Researcher: The target is the minor capsid protein: MMKPIPRSLLIHTAAVVAEKTDRWGEISETSTETLKYVRIEPTESYTSDKQNNRVKVDAVMYYDCRNSSPSNFKFVPGAKVIFEKMEYRIASIKRYDTNAPHHYEIGLSL

The starting minibinder is: RKLNIDVWYFKLGKTPILYIEDPKNDSVYVVEKGKVKKYSSKEFKKLSKSKPGLVKAYVSYNGDQEKAQEIGEKIVEEYLNQ

Predicted complex (target, then binder):
Amino acid sequence: MMKPIPRSLLIHTAAVVAEKTDRWGEISETSTETLKYVRIEPTESYTSDKQNNRVKVDAVMYYDCRNSSPSNFKFVPGAKVIFEKMEYRIASIKRYDTNAPHHYEIGLSL
Amino acid sequence: RKLNIDVWYFKLGKTPILYIEDPKNDSVYVVEKGKVKKYSSKEFKKLSKSKPGLVKAYVSYNGDQEKAQEIGEKIVEEYLNQ
């Protein structure tokens, strides 16, 4: 497992939508970043939110720190992810390391 | 003949799979249950799309990838009748 995830397995493209607020607390802009060479796989699992409520995880997105694009992408809880015309929210962010960051497993909730 | 291949070994459930990528020759070899099947890169992309748990299987597998590289090179050499 020390090798990067092969790009030939990272067959998906998804959009991540971030919202920014101004100094007045209003949404002042939205931005969309296209993630290429990622892998989204369905799953049947749960995670916990900050209030210790169970949140269903409907898919996992794999982002490889070497092979996915853009490099050094920063995942934010609650951000919107659009894939195959489905809208997900980021429910969990897990980073797996070797000697350096290797990949992320991003829990996606419908 | 000099091979320029990259080999990944993992299990899908209990079934071991060798995935052997040879991009110079637009080929991917899949070894499953002792059988070798050759795909073009385009054909493999379609196969990969139809198998939703491949990356989970890859990142979950803790096997010896250097030994898998040696085994995969020998398998491809035999397949090509070298």

All the structures and changes in binding here come from computation, not measurement.

The first trial makes F44W in the binder's first helix and P52S in the following loop. What happens?

Modeller: The modelled interface improves. Phe44 touches target Ser8 and Leu9, while Trp44 keeps only Leu9, and Ser52 just grazes target Pro42, where the proline rested. Elsewhere, binder Trp8 gains a hydrogen bond to the backbone of target Pro4 as binder Tyr58 loses one, and binder Glu21 reaches target Pro6. Neither swap can be credited alone, and both enter the template.

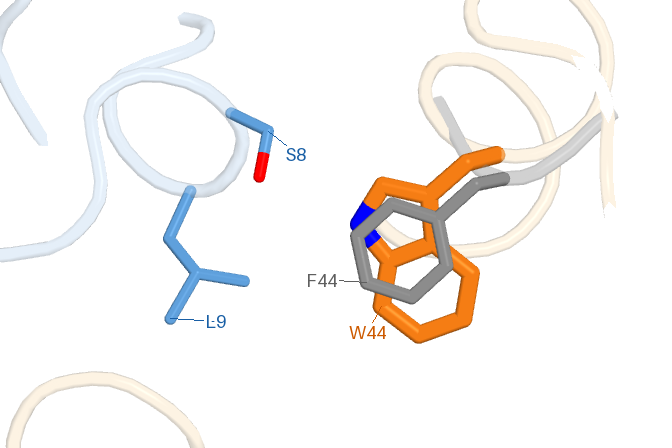
F44W beside target Ser8 and Leu9, with the old side chain gray, the new one orange and target residues blue. These views use one predicted model apiece and draw its polar contacts as dashes; the text goes by what most predictions agree on, which may be fewer bonds.

Researcher: What about W44F with V59E, in the second helix?

Modeller: That is predicted to be very damaging. Position 44 still touches target Leu9. Val59 lies against target Met2, Ile5 and His103, whereas Glu59 keeps only the histidine, hydrogen bonding to it, and sits near target Glu105. Lost nonpolar contact and like-charge repulsion probably outweigh that bond.

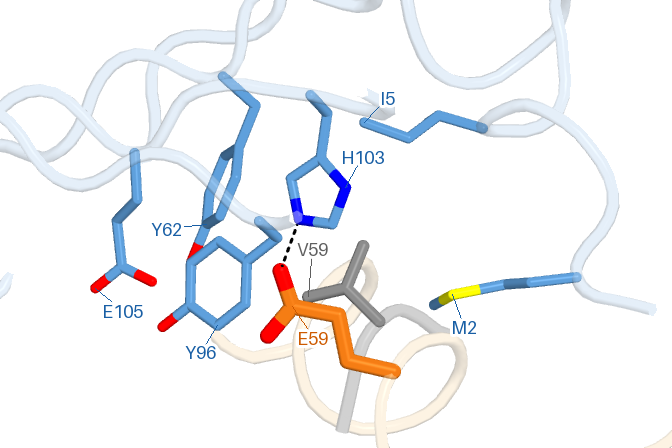
V59E with target Ile5, His103 and Glu105.

Researcher: And S52L with V59Y?

Modeller: The modelled interaction gets weaker. Leu52 rests against target Glu41 and Pro42, but Tyr59 loses target Ile5, and binder Leu54 and Val55 lose their backbone hydrogen bonds to Glu41. The added bulk may displace the second helix.

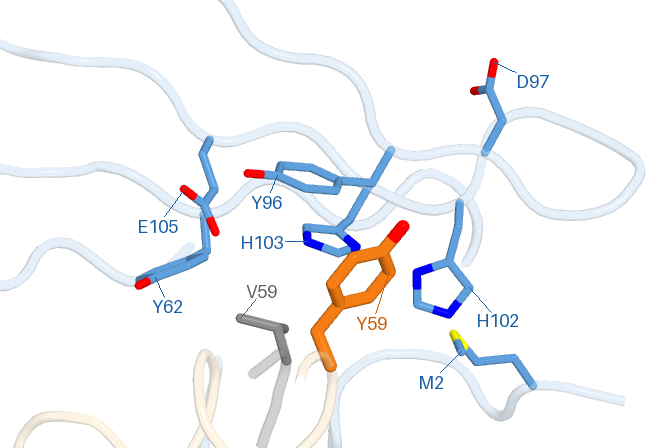
V59Y with target Met2, Tyr62 and His103.

Researcher: Next come E21M in the second strand, G53F in the loop and V55Y in the second helix.

Modeller: The modelled interface deteriorates sharply, and no reliable pose emerges. In the template, Glu21 hydrogen bonds to target Arg7 and Ser8, Gly53 to target Glu41, and Val55 nestles among target Ile5, Leu9, Arg39 and Tyr62. Methionine cannot replace those polar contacts, and the rings may not fit.

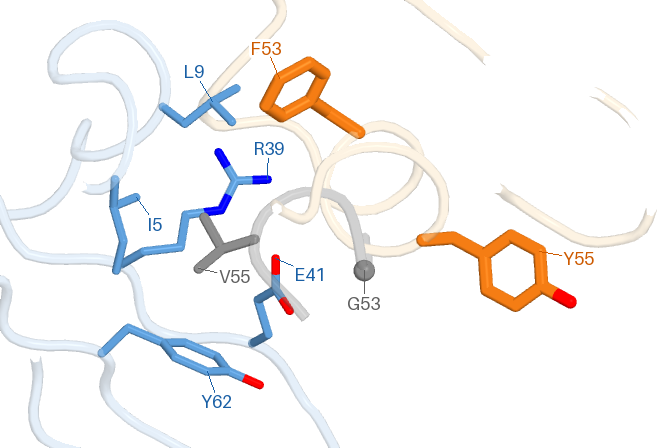
V55Y and G53F laid onto the template's pose, near target Leu9, Glu41 and Tyr62.

Researcher: How do V7L, Y19R and Y58E fare?

Modeller: They are computed to be highly unfavorable, leaving the binder's placement uncertain. The template's Val7, in the first strand, bonds through its backbone to target Lys3. Binder Tyr19 covers target Pro6 and Leu9, and Tyr58 covers target Met2, Ile5 and Pro6. Charged side chains probably suit that nonpolar stretch poorly.

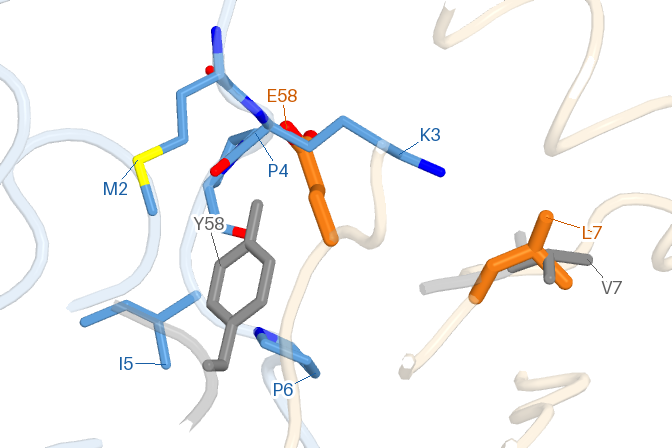
Y58E and V7L laid onto the template's pose, along target Met2 to Pro6.

Researcher: Suppose the second helix takes V55S and V59E.

Modeller: The binder is predicted to bind far more weakly, without a dependable pose. Both valines contact target Ile5 in the template, so making them polar likely strips away a shared hydrophobic patch.

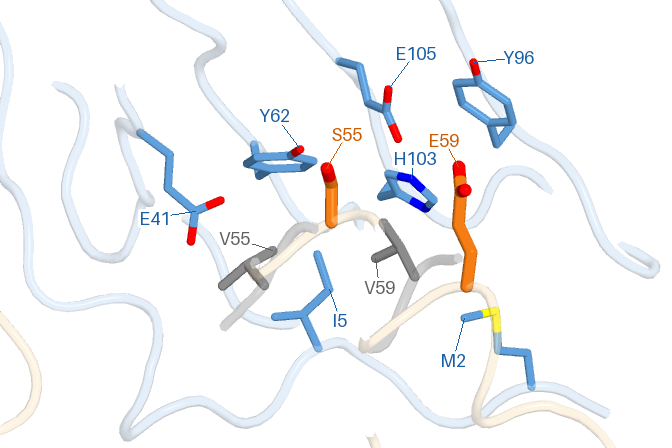
V55S and V59E laid onto the template's pose, near target Ile5, Tyr62 and His103.

Researcher: And V55T and V59E, with S27E in the third strand?

Modeller: The modelled interaction gets much weaker, and the pose is again unreliable. Binder Ser27 has no lasting target contact to lose. Threonine keeps valine's shape but adds a hydroxyl; with Glu59 also present, its own effect is unknown.

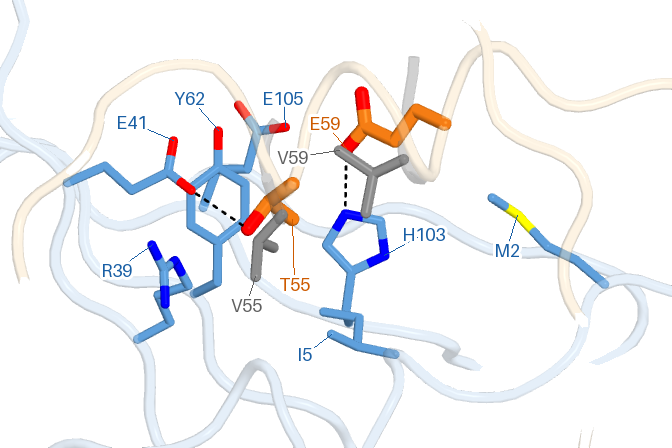
V55T and V59E with target Ile5, Tyr62 and Glu105.

Researcher: What do Y19F, K45F and K56R do?

Modeller: Together they are predicted to be advantageous. Phe19 gives up tyrosine's hydrogen bond to target Ser8 but lies against Pro6, Ser8 and Leu9. Phe45 meets target Ile11, as the lysine did, plausibly a better nonpolar match. Position 56 trades a backbone bond to target Glu41 for a hydrogen bond to target Tyr62. Binder Trp44 and Ser48 also gain hydrogen bonds, to the target's Ser8 backbone and Arg39 respectively. All three swaps join the template.

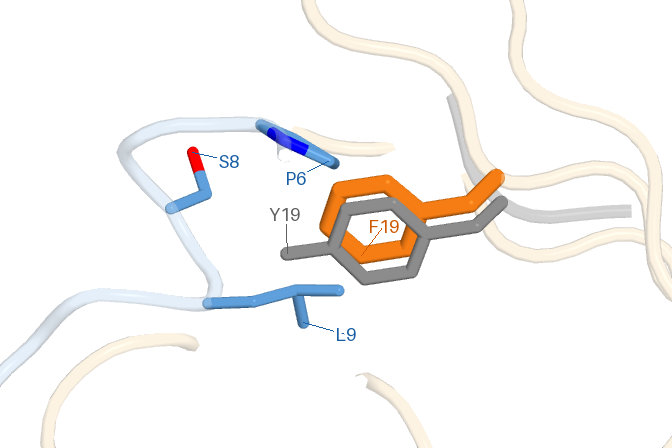
Y19F with target Pro6, Ser8 and Leu9.

Researcher: Then D6Q, in the first strand, with R56H?

Modeller: This pair is computed to be unfavorable. Gln6 hydrogen bonds to target Lys3, which Asp6 only brushes. His56 regains the backbone bond to target Glu41 but loses target Tyr62. Losing that contact, or the negative charge near Lys3, may be the cost.

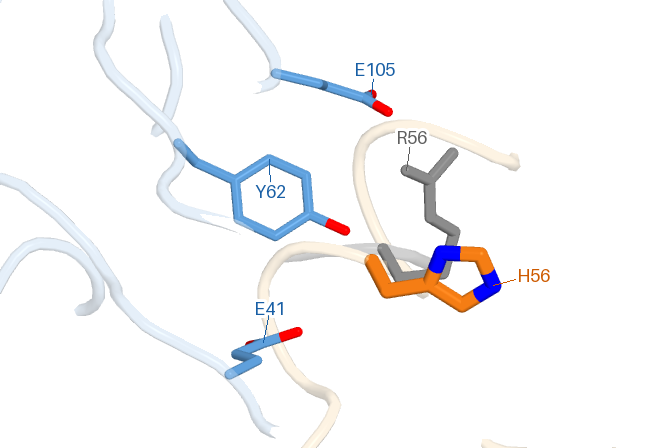
R56H with target Glu41, Tyr62 and Glu105.

Researcher: What about two tyrosines, E21Y and R56Y?

Modeller: The modelled interface deteriorates badly, with no trustworthy arrangement. The template's Glu21 hydrogen bonds to target Ser8, and Arg56 to target Tyr62. Bulky rings may be unable to reproduce that geometry.

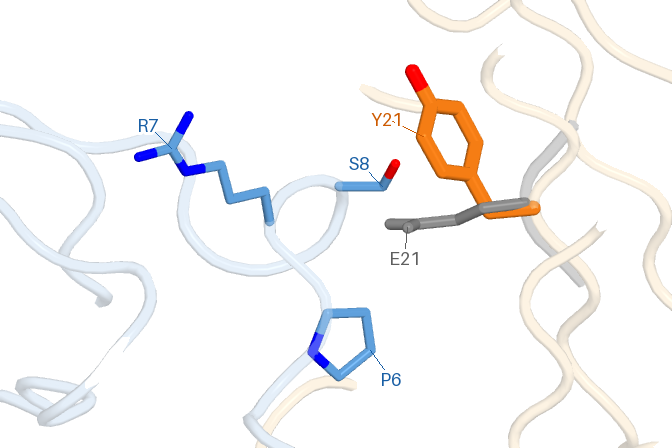
E21Y laid onto the template's pose, beside target Pro6, Arg7 and Ser8.

Researcher: Now E21D and S52R, with Q69W in the third helix.

Modeller: These are predicted to be severely damaging. Asp21 keeps the charge but loses glutamate's hydrogen bonds to target Ser8, suggesting that reach matters. Arg52 touches target Pro42, while Trp69 loses a faint contact with target Lys3. Binder Phe19 and Trp44 also slip off target Pro6 and Leu9, respectively.

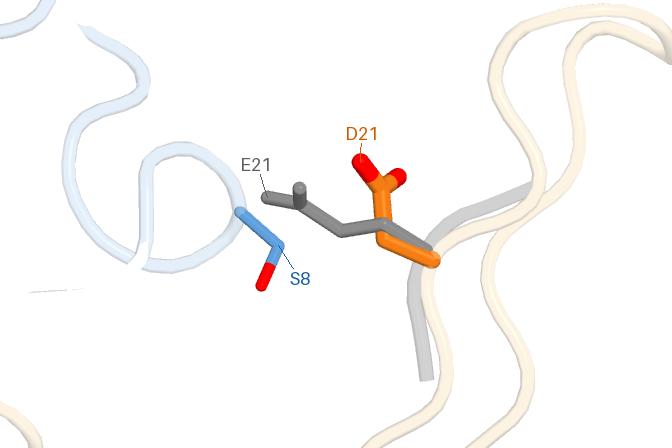
E21D beside target Ser8, with the old binder laid onto the new pose.

Researcher: And E21R with K49S, in the first helix?

Modeller: Predicted binding is much weaker, and the pose is doubtful. Arginine cannot accept the hydrogen bonds that Glu21 probably takes from target Ser8, and serine may be too short to reach target Ile11 as Lys49 does.

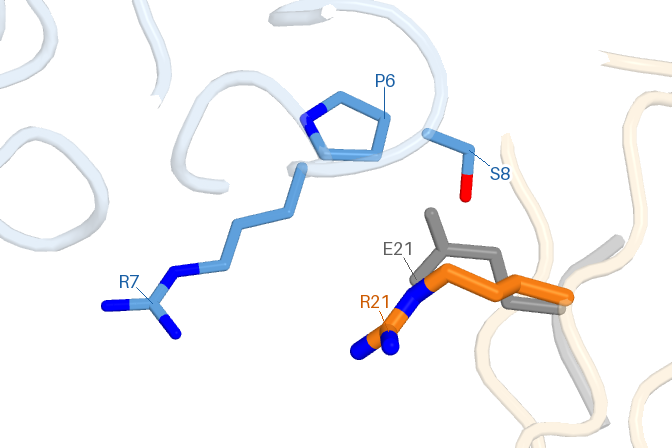
E21R with target Pro6, Arg7 and Ser8.

Researcher: How about F19L with S52H?

Modeller: The modelled interaction weakens. Leu19 keeps target Pro6 and Leu9 but loses Ser8, and His52 reaches target Pro42. Binder Trp44 loses target Leu9, and binder Ser48 loses target Ile11 and a hydrogen bond to Arg39. The ring at 19 may help seat the first helix, though His52 could equally disturb it.

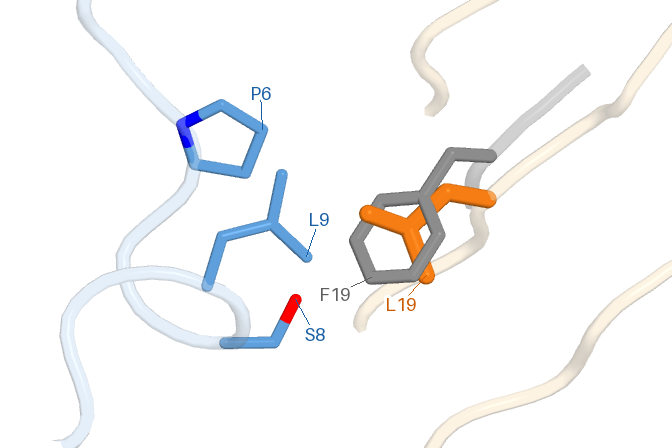
F19L with target Pro6, Ser8 and Leu9.

Researcher: What comes of R56F and Y58S?

Modeller: They are computed to be strongly unfavorable, and no convincing complex forms. Phenylalanine cannot make Arg56's hydrogen bond to target Tyr62, and serine is probably too small to cover target Met2, Ile5 and Pro6 as Tyr58 does.

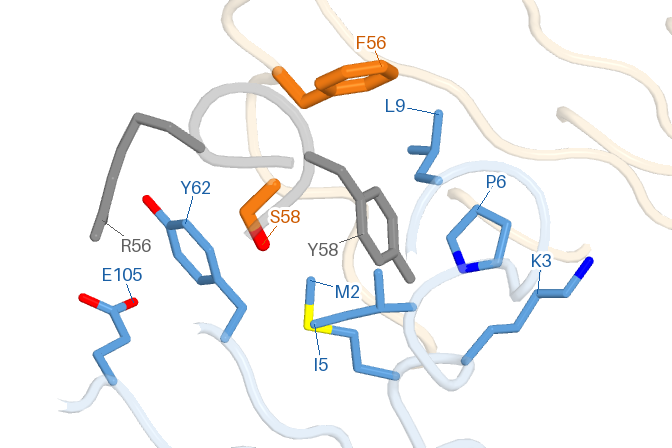
R56F and Y58S laid onto the template's pose, near target Ile5, Pro6 and Tyr62.

Researcher: And W8V, in the first strand, with R56N?

Modeller: This variant is predicted to bind more tightly. Val8 keeps tryptophan's contacts with target Lys3 and Pro6, though not its hydrogen bond to the Pro4 backbone. Asn56 bonds to target Tyr62 and, through its backbone, to target Glu41. Binder Leu54 regains Glu41 too, and binder Gln69 bonds to Lys3. Smaller side chains may let the binder settle better. The template takes both swaps.

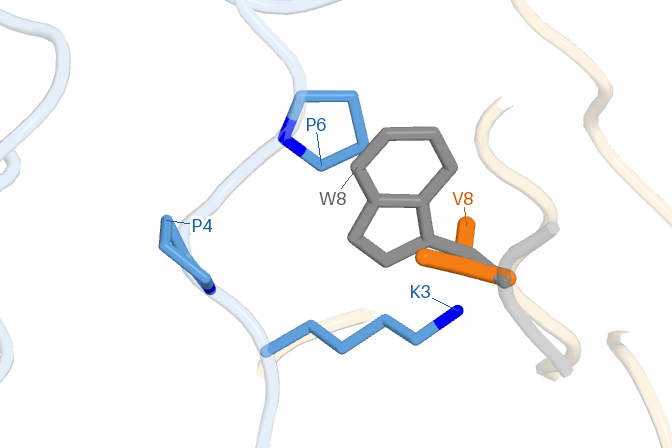
W8V with target Lys3, Pro4 and Pro6.

Researcher: Next is L54K, in the second helix, with Q69E.

Modeller: The modelled interface deteriorates greatly, and the pose cannot be trusted. The template's Leu54 leans on target Leu9, where a charge is probably unwelcome. Glutamate could in principle replace Gln69's bond to target Lys3, but its effect isn't isolated.

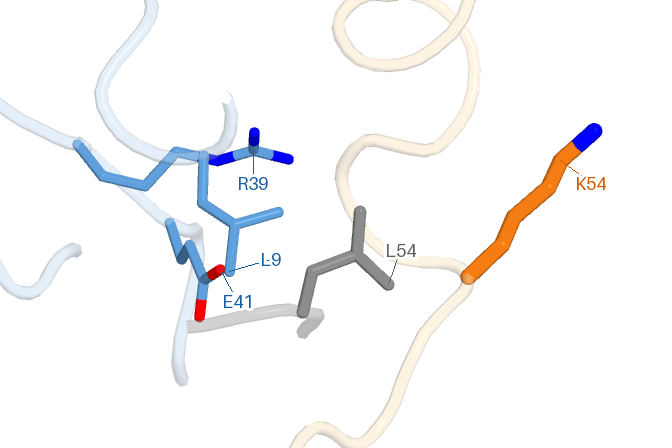
L54K laid onto the template's pose, near target Leu9, Arg39 and Glu41.

Researcher: What if E21R is paired with F45W?

Modeller: That is predicted to be highly damaging, again with no credible pose. The template's Glu21 bonds to target Arg7 and Ser8, and an arginine there would bring like charges together. Whether Trp45 can replace Phe45 against target Ile11 stays unknown.

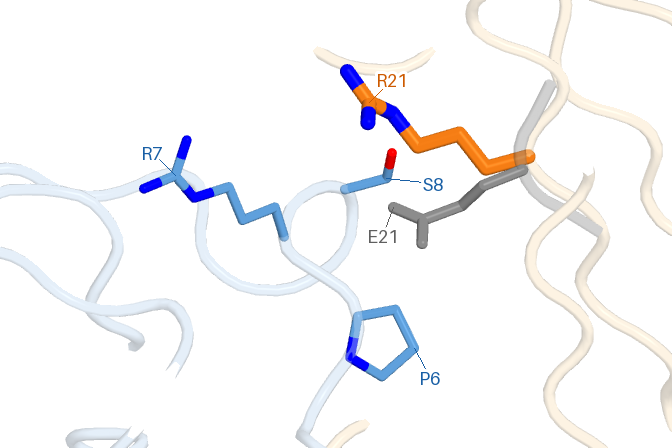
E21R laid onto the template's pose, beside target Pro6, Arg7 and Ser8.

Researcher: And V59E with Q69E?

Modeller: The modelled interaction gets far weaker, with the placement unresolved. Val59's contact with target Ile5 and His103 is at stake, as is Gln69's bond to target Lys3. Every variant with Glu59 fares badly, consistent with repulsion from target Glu105.

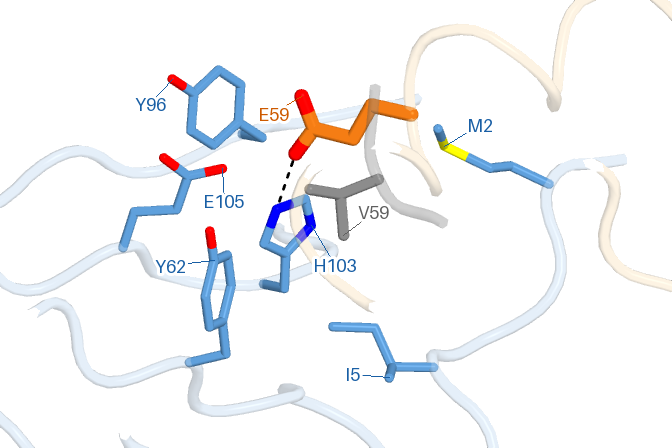
V59E with target Ile5, His103 and Glu105.

Researcher: What about V28I, in the third strand, and Y61R, in the loop after the second helix?

Modeller: They are computed to be very unfavorable. Ile28 skims target Ser8 just as valine does, and Arg61 touches target Met2 more than tyrosine does. Binder Val8 loses target Lys3 and Pro6, and binder Glu21 loses the backbone of target Arg7, while binder Tyr58 and Val59 gain contacts. These shifts don't clearly explain so large a drop.

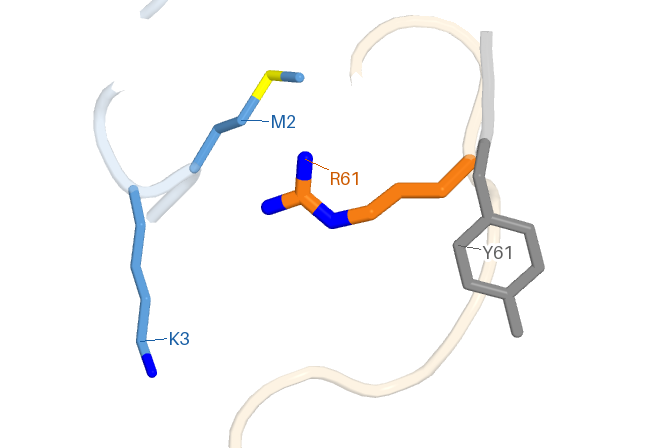
Y61R with target Met2 and Lys3.

Researcher: Which design is best overall?

Modeller: The template carrying W8V, Y19F, F44W, K45F, P52S and K56N. It is predicted to bind far more tightly than the start, with a confidently modelled interface.

Its sequence is: RKLNIDVVYFKLGKTPILFIEDPKNDSVYVVEKGKVKKYSSKEWFKLSKSKSGLVNAYVSYNGDQEKAQEIGEKIVEEYLNQ

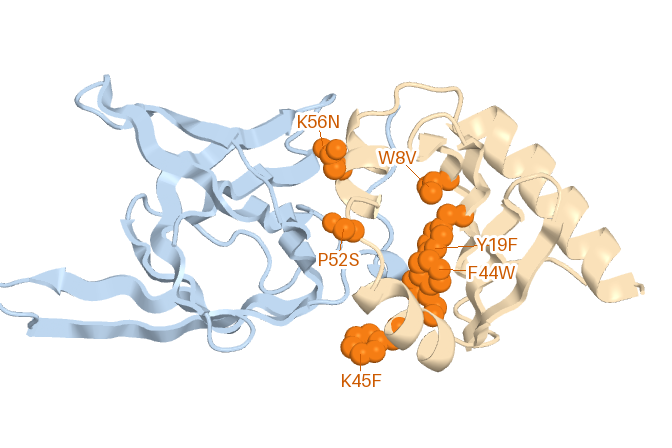
The final complex, with the target pale blue, the binder pale orange and side chains that differ from the start as orange spheres.

Researcher: So what does this target want from a binder?

Modeller: The predictions favor nonpolar cover for the target's Met2, Ile5, Pro6, Leu9 and Ile11. On the binder, that means compact valines at 55 and 59, leucine at 54 and aromatic rings at 19, 45 and 58, with valine sufficient at 8.

They also favor well-placed hydrogen bonds. Binder Glu21 and Trp44 engage target Ser8, Ser48 holds target Arg39, Asn56 reaches target Tyr62, and Val7 and Gln69 meet target Lys3. The binder's backbone from 53 to 56 bonds to target Glu41.

They disfavor replacing binder Glu21, enlarging Ser52, putting rings at 56, or placing charged or small polar residues at 54, 55, 58 and 59, especially an acid near target Glu105. Because the swaps come in groups, each single-position preference remains an inference.